# Reshaping a minibinder against a UPF0033 protein

The target was a UPF0033 domain-containing protein from Magnetococcus, possibly just one domain of it: MTTQFALDHITPDHSVDASNLLCPMPILKAESAMMEVKRGGVLEVRATDRGITKDLPAWSDVNGHQFLGFKEEGNLFIGLVRKG

Our starting point was this 85-residue minibinder: SDFERLAKLFIRFMKALKKDDYAGMNRLMRRLFRLAEGLDIEEAKRYVEKNLDREARKNGLSPEHARKSMLWFLFVAAREKAERQ

The two are predicted to dock like this:
């Protein structure tokens, strides 16, 4: 797992705010936002539902993306995914 | 069929998502889970893989995007049912 320090040096190409949305909506918003990201680009997903910690990596794997890791800021989970 | 109703409801959800209509998204997602509760999820998956592209195209949505999104919803719906057992 990439450390939070390493993740702080990655600038996302697109960010989606899925805070206060329950499963499965954060992943569905991420899917929609990823359509706007170029191959090799990085999508940031901001969510408050703890389920995202398992769902974002699983979704990334199924879709051929590279899950880079999570940062946590208070109750916010900030996931980074590189488009494959 | 009930699978067709589920698929059409999911397409309505995707249109709400495209518009960032969060109230509509929440309302439609609750209805989606209620409808899916009474359905065989594996049959729903087969229906989606065979039939959803046409409904998505009729509604101006990417068929691939709609299919991937609905299959993720069905995965979650299956997980929720398993956890209630």
């Amino acid at each position: 797992m990439t450390t939070q320090f390493a993740l702080d040096h990655i600038t996302p190409d697109h960010s989606v705010d899925a805070s206060n949305l329950l499963c499965p909506m954060p992943i569905l918003k991420a899917e929609s936002a990823m359509m706007e990201v170029k191959r090799g680009g990085v999508l940031e997903v901001r969510a408050t539902d703890r389920g995202i910690t398992k769902d974002l990596p699983a979704w990334s794997d199924v879709n051929g993306h590279q899950f880079l890791g999570f940062k946590e800021e208070g109750n916010l989970f900030i996931g980074l995914v590189r488009k494959g | 069929s009930d699978f067709e109703r589920l698929a059409k409801l999911f397409i309505r959800f995707m249109k709400a998502l495209k518009k960032d209509d969060y109230a509509g998204m929440n309302r439609l997602m609750r209805r989606l889970f209620r409808l899916a509760e009474g359905l065989d999820i594996e049959e729903a998956k087969r229906y989606v893989e065979k039939n959803l592209d046409r409904e998505a195209r009729k509604n101006g949505l990417s068929p691939e995007h709609a299919r991937k999104s609905m299959l993720w919803f069905l995965f979650v719906a299956a997980r929720e049912k398993a956890e209630r057992q």

Let us look at the site. The target presented a nonpolar patch of Cys23, Pro24, Met25, Ile27, Leu28 and Trp59, alongside the charged Lys29, Glu31 and Asp55. The binder met it mainly with helices 1, 2 and 4. All the structures and outcomes were computed, and experiments might tell a different story.

A script chose the replacements, and each candidate was built from and compared with the incumbent, the best design up to that point.

## Candidate 1

On this prediction, F13M + R79V would make binding far weaker. In helix 1, the binder's Phe13 had rested against the target's Met25 and Leu28, while Arg79, in helix 4, had formed a salt bridge with the target's Asp55. An aromatic ring and a charge disappeared together, and no reliable complex emerged to tell us which mattered more.

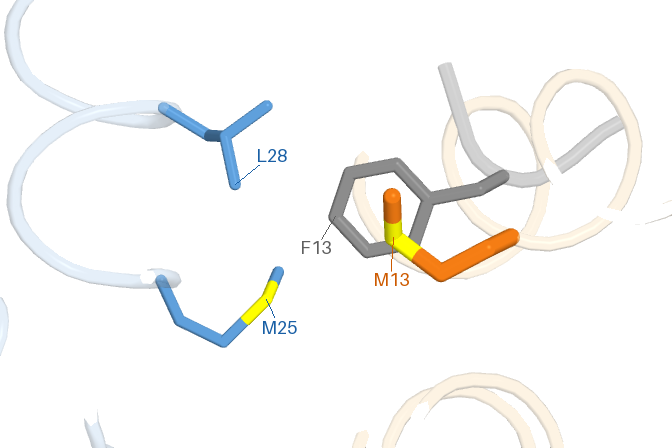
F13M near the target's Met25 and Leu28, with the old side chain in gray, the new one in orange and target residues in blue. Each close-up shows one of several predicted models, with close polar atoms joined by dashes; the text counts only contacts that most of the models share.

## Candidate 2

With R79Y alone, the binder's predicted affinity fell. Tyrosine, being uncharged, could not keep the salt bridge to the target's Asp55, and it found no lasting partner. The binder's Ser69 gained a hydrogen bond to the target's Glu31, but that apparently did not make up for the lost charge pair.

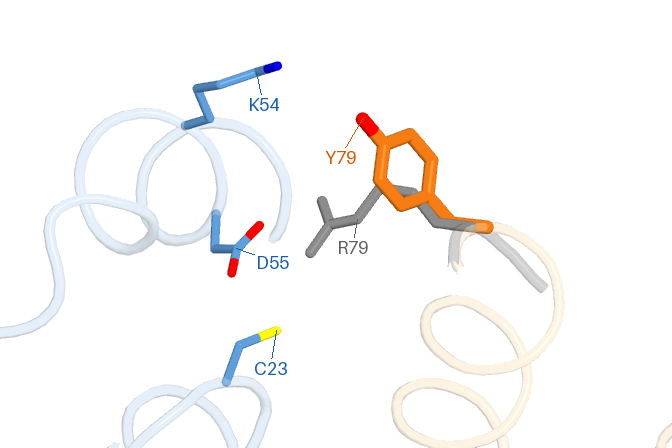
R79Y with the target's Cys23, Lys54 and Asp55.

## Candidate 3

Next came F13L + F33Y + W72F + F73I, with little difference in modelled binding. The smaller Leu13 kept the target's Met25 but let go of Leu28, which the binder's Ile73 now reached. Tyr33, in helix 2, still covered the target's Pro24 and added a hydrogen bond to the backbone of Cys23. Phe72 traded the target's Leu28 for Pro24. Elsewhere, the binder's Tyr22 lost its hydrogen bond to the target's Lys29. Gains and losses may simply have balanced, and the incumbent stayed.

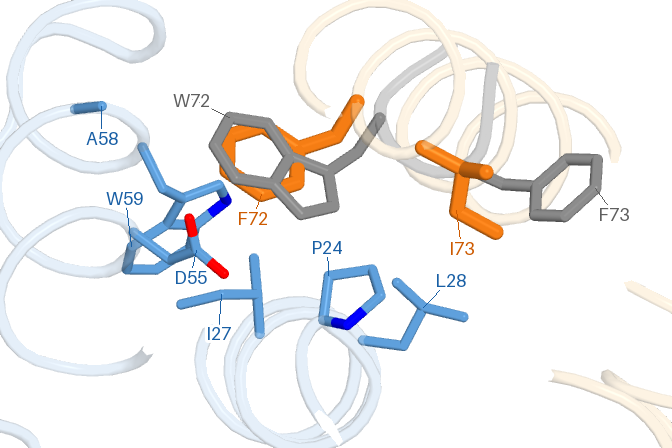
W72F + F73I among the target's Pro24, Ile27, Leu28, Asp55 and Trp59.

## Candidate 4

Computationally, the binder carrying Y22E + K68R bound better than the incumbent. In helix 2, position 22 gave up its hydrogen bond to the target's Lys29, and the glutamate lay against the target's Leu21. In helix 4, Arg68 kept lysine's contact with the target's Glu31 and added a hydrogen bond to Asn63, plausibly through its longer reach. We could not divide the credit, and both replacements were carried forward.

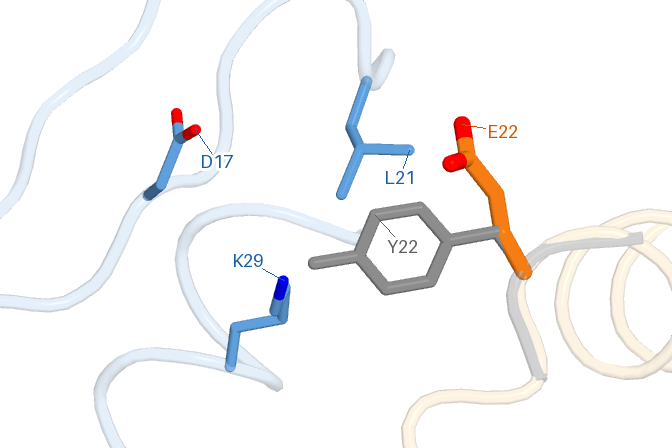
Y22E beside the target's Asp17, Leu21 and Lys29.

## Candidate 5

F13Y + R79M, the prediction said, would weaken binding greatly. Tyrosine brought a hydroxyl to the ring that had faced the target's nonpolar Met25 and Leu28. Methionine offered length but no charge for the target's Asp55. Either could have hurt, and the binder had no dependable placement for us to inspect.

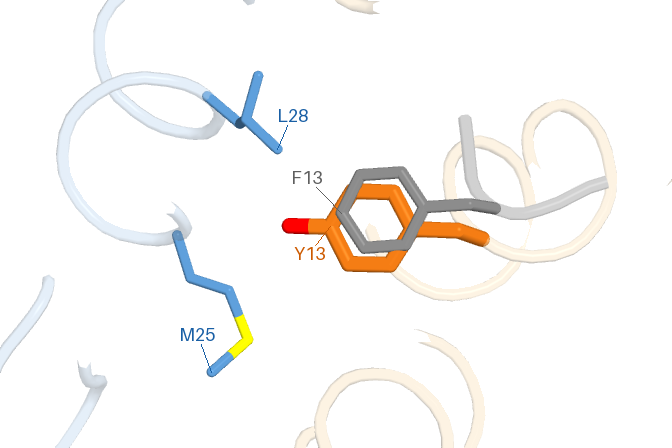
F13Y next to the target's Met25 and Leu28.

## Candidate 6

Through L17A, the binder's computed affinity dropped sharply. From helix 1, Leu17 had leaned on the target's Leu28 and Lys29, whereas alanine made no consistent contact. Remember that lysine has a hydrocarbon stem, which makes a useful packing surface. A lone methyl group was probably too short to cover either residue.

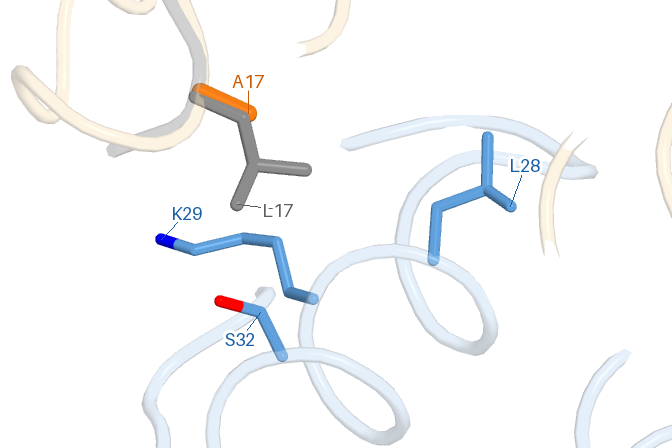
L17A opposite the target's Leu28, Lys29 and Ser32.

## Candidate 7

Then came W72Y, and a predicted gain in binding. The binder's Trp72 had touched the target's Ile27, Leu28, Asp55 and Trp59. Tyrosine kept Ile27 and Leu28, left the other two and picked up Pro24. Along the same helix, Ser69 gained a hydrogen bond to the target's Glu31 as His65 drew away from it. Perhaps the smaller ring seated itself better on the nonpolar patch. This candidate became the incumbent.

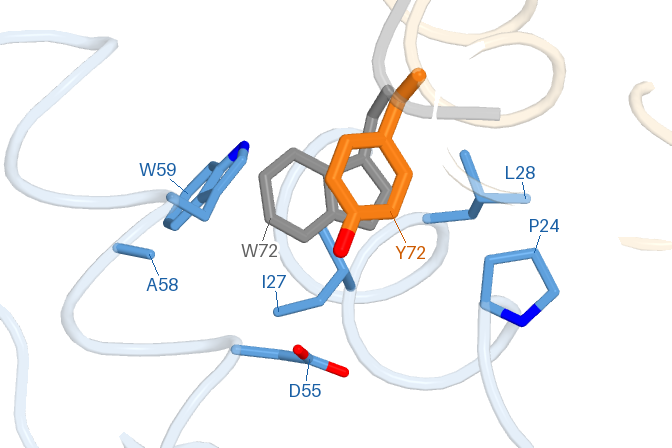
W72Y with the target's Pro24, Ile27, Leu28, Asp55 and Trp59.

## Candidate 8

In the calculation, the binder with F13N + D20E bound far less well than the incumbent. The small, polar Asn13 touched the target's Met25 but no longer Leu28. In the loop after helix 1, Asp20 had formed a salt bridge with the target's Lys29; glutamate, one carbon longer, lost it despite having the same charge. The binder's Tyr72 also slipped off the target's Leu28, suggesting a wider disturbance that neither replacement could be blamed for alone.

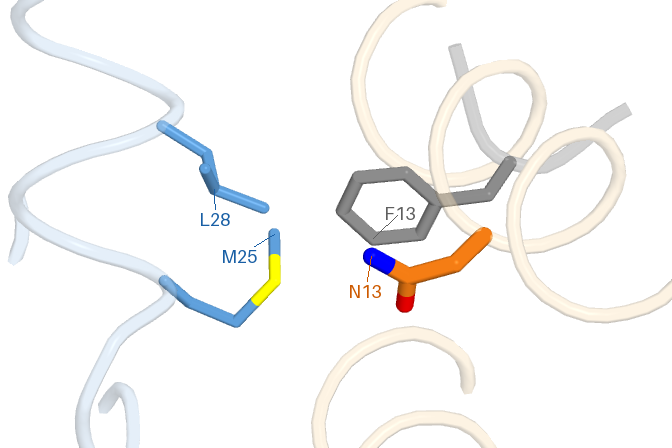
F13N facing the target's Met25 and Leu28.

## Candidate 9

By this prediction, F10M + E22F + F33V + Y72M would leave binding much weaker. The binder's Phe10 had covered the target's Leu28, and Phe33 its Pro24, but neither successor held a contact. Met72 kept the target's Ile27 and Leu28 while exchanging Pro24 for Trp59. Phe22 left the target's Leu21 and only grazed Lys29. Stripping so many rings from the nonpolar patch was a likely cause.

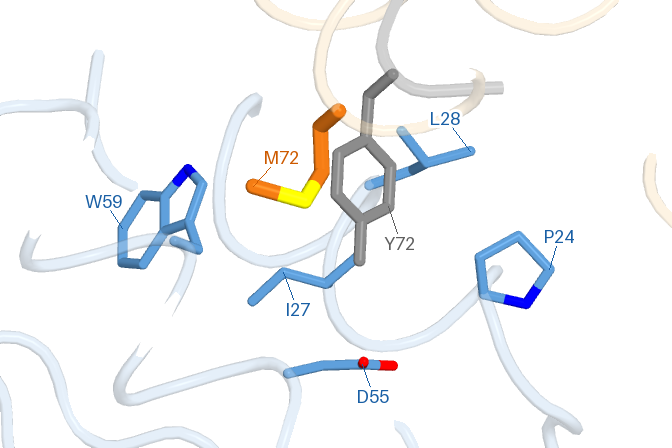
Y72M amid the target's Pro24, Ile27, Leu28, Asp55 and Trp59.

## Candidate 10

With G24E + S62N, predicted affinity held about steady. The binder's position 24, in helix 2, stayed clear of the target as either residue. In the loop before helix 4, Asn62 settled against the target's Met35, which serine had only brushed. The binder's Glu22 also formed a salt bridge with the target's Lys29. Extra contacts brought no clear benefit here, and neither replacement was kept.

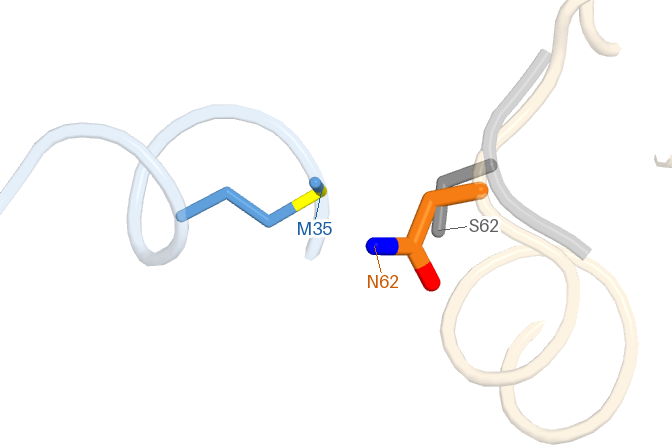
S62N beside the target's Met35.

## Candidate 11

For K18L + S62N + H65L + R68K, the computed consequence was stronger binding. In helix 4, His65 had lain against the target's Ser32 and Met35, and leucine added Glu31. A nonpolar side chain might well suit that methionine and the glutamate's stem. The restored Lys68 gave up arginine's salt bridge to the target's Glu31 and hydrogen-bonded to Asn63. Leu18 only skimmed the target's Ser32, as Asn62 did Met35. No replacement was isolated, and all four passed into the new incumbent.

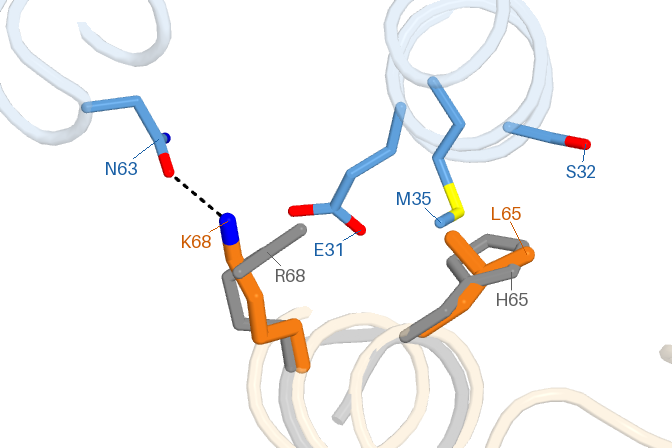
H65L + R68K with the target's Glu31, Ser32, Met35 and Asn63.

## Candidate 12

As modelled, the binder carrying L17F + N26P + Y72H + R79K compared very unfavorably with the incumbent. No convincing complex formed, so we could only list suspects. Phe17 added bulk against the target's Leu28 and Lys29, and Pro26 risked kinking helix 2. His72 offered a smaller, more polar ring to the target's Pro24, Ile27 and Leu28. Lys79 kept the charge opposite the target's Asp55, but with less reach.

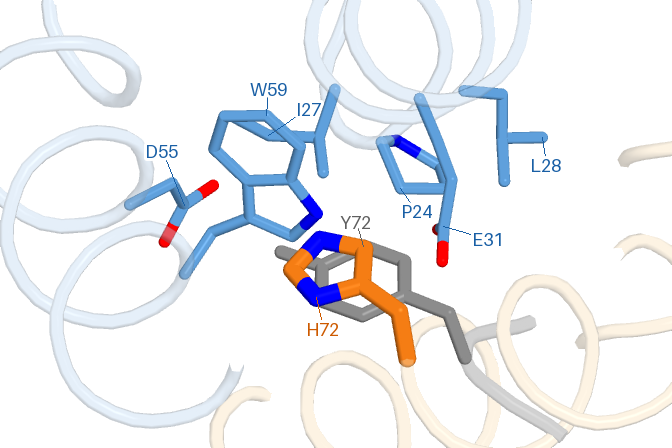
Y72H near the target's Pro24, Ile27, Leu28 and Trp59.

## Candidate 13

On this prediction, K68H would leave binding about the same. The binder lost its hydrogen bond to the target's Asn63, and histidine made only glancing contact with Glu31. That bond therefore seemed to contribute little, as is common for exposed polar pairs competing with water. The incumbent kept its lysine.

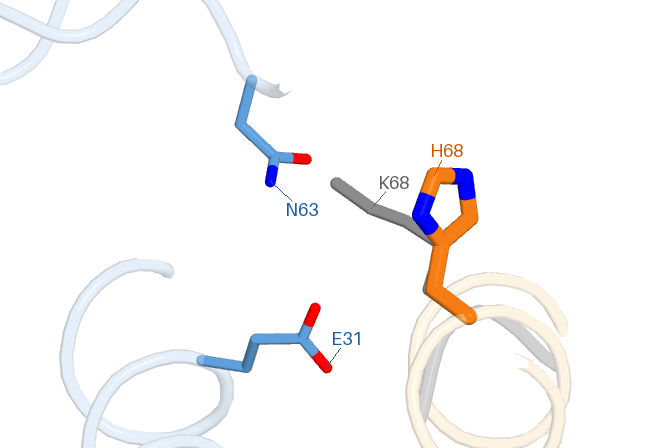
K68H with the target's Glu31 and Asn63.

## Candidate 14

With F13L + M25D + F33S + F73N, expected affinity fell steeply, and the binder found no trustworthy position. Its own Met25, in helix 2, had packed against the target's Met25 and Lys29, so aspartate put a charge into a largely hydrocarbon contact. Ser33 removed a ring from the target's Pro24, and Asn73 may have loosened the binder's own packing. Leu13 had been tolerated in candidate 3, which cast more suspicion on the polar replacements.

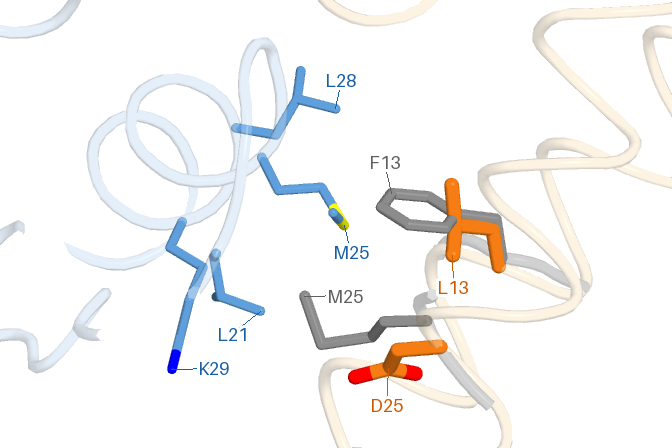
F13L + M25D, with the variant laid onto the earlier design's pose, beside the target's Leu21, Met25, Leu28 and Lys29.

## Candidate 15

Now take M29F, which brought a large predicted loss of binding. From helix 2, phenylalanine touched the target's Pro24 and Met25, just as methionine had. But look at the neighbors: the binder's Phe10 lost the target's Leu28, its Met25 lost Lys29, and its Phe33 lost Pro24. The rigid ring may have wedged the surfaces apart where a flexible chain had fitted.

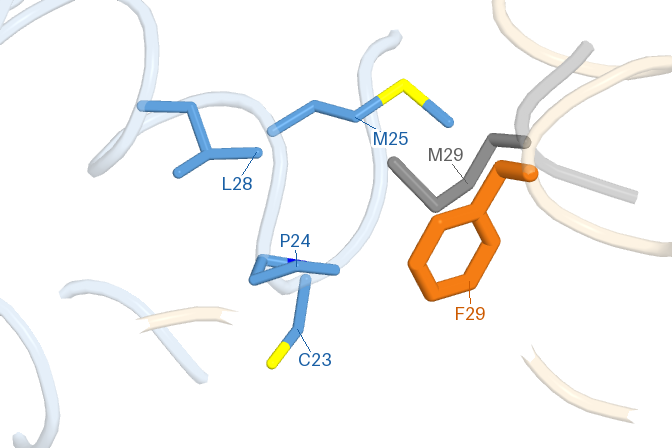
M29F against the target's Cys23, Pro24, Met25 and Leu28.

## Candidate 16

Computationally, the binder with E22Y + L65H + M70I + Y72W bound less well than the incumbent. Tyr22 regained its hydrogen bond to the target's Lys29, His65 touched the same residues as leucine, and Ile70 stayed off the target. Trp72 spread toward the target's Asp55, Ala58 and Trp59 but left Pro24, while the binder's Phe10 and Leu17 both lost the target's Leu28. This fitted the preference for tyrosine in candidate 7, though the other replacements could have contributed.

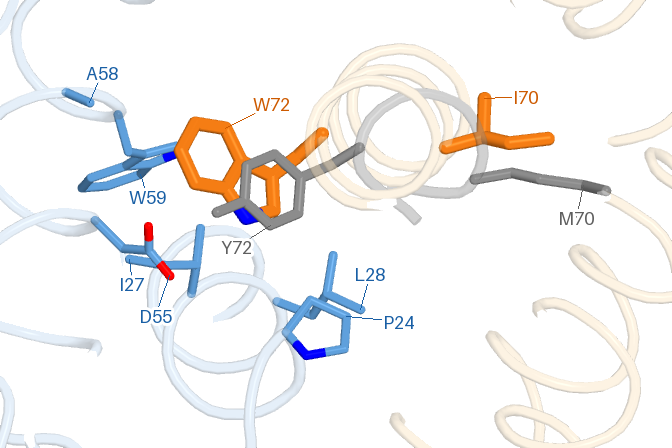
Y72W + M70I with the target's Pro24, Ile27, Leu28, Asp55, Ala58 and Trp59.

## What the target asked of a binder

The best design was candidate 11, carrying K18L + Y22E + S62N + H65L + W72Y relative to the start. It was predicted to bind far better than the starting design, and its interface was modelled with confidence.

Here is its sequence: SDFERLAKLFIRFMKALLKDDEAGMNRLMRRLFRLAEGLDIEEAKRYVEKNLDREARKNGLNPELARKSMLYFLFVAAREKAERQ

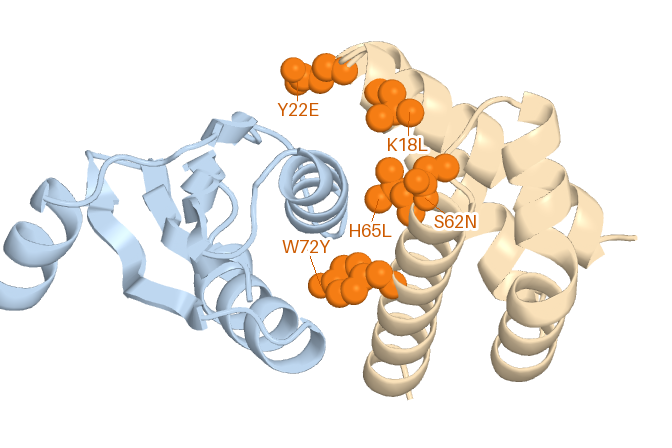
The final complex, with the target in pale blue, the binder in pale orange and side chains that differ from the start as orange spheres.

So what did the predictions favor? First, well-fitted nonpolar cover for the target's Pro24, Met25, Ile27 and Leu28, supplied by the binder's Phe10, Phe13, Leu17, Met25, Met29, Phe33, Tyr72 and Val76. Single replacements made the clearest case: leucine over alanine at 17, flexible methionine over phenylalanine at 29, and tyrosine over tryptophan at 72.

Second, they favored charged partners around that patch: the binder's Arg79 for the target's Asp55 and, less certainly, its Asp20 for the target's Lys29. The binder's Glu22 and Leu65 arrived in improved candidates but were never tested alone, while position 68 appeared tolerant.

Finally, the predictions argued against small or polar side chains over the nonpolar patch, against bulk that displaced neighboring contacts, and against giving up the positive charge opposite the target's Asp55.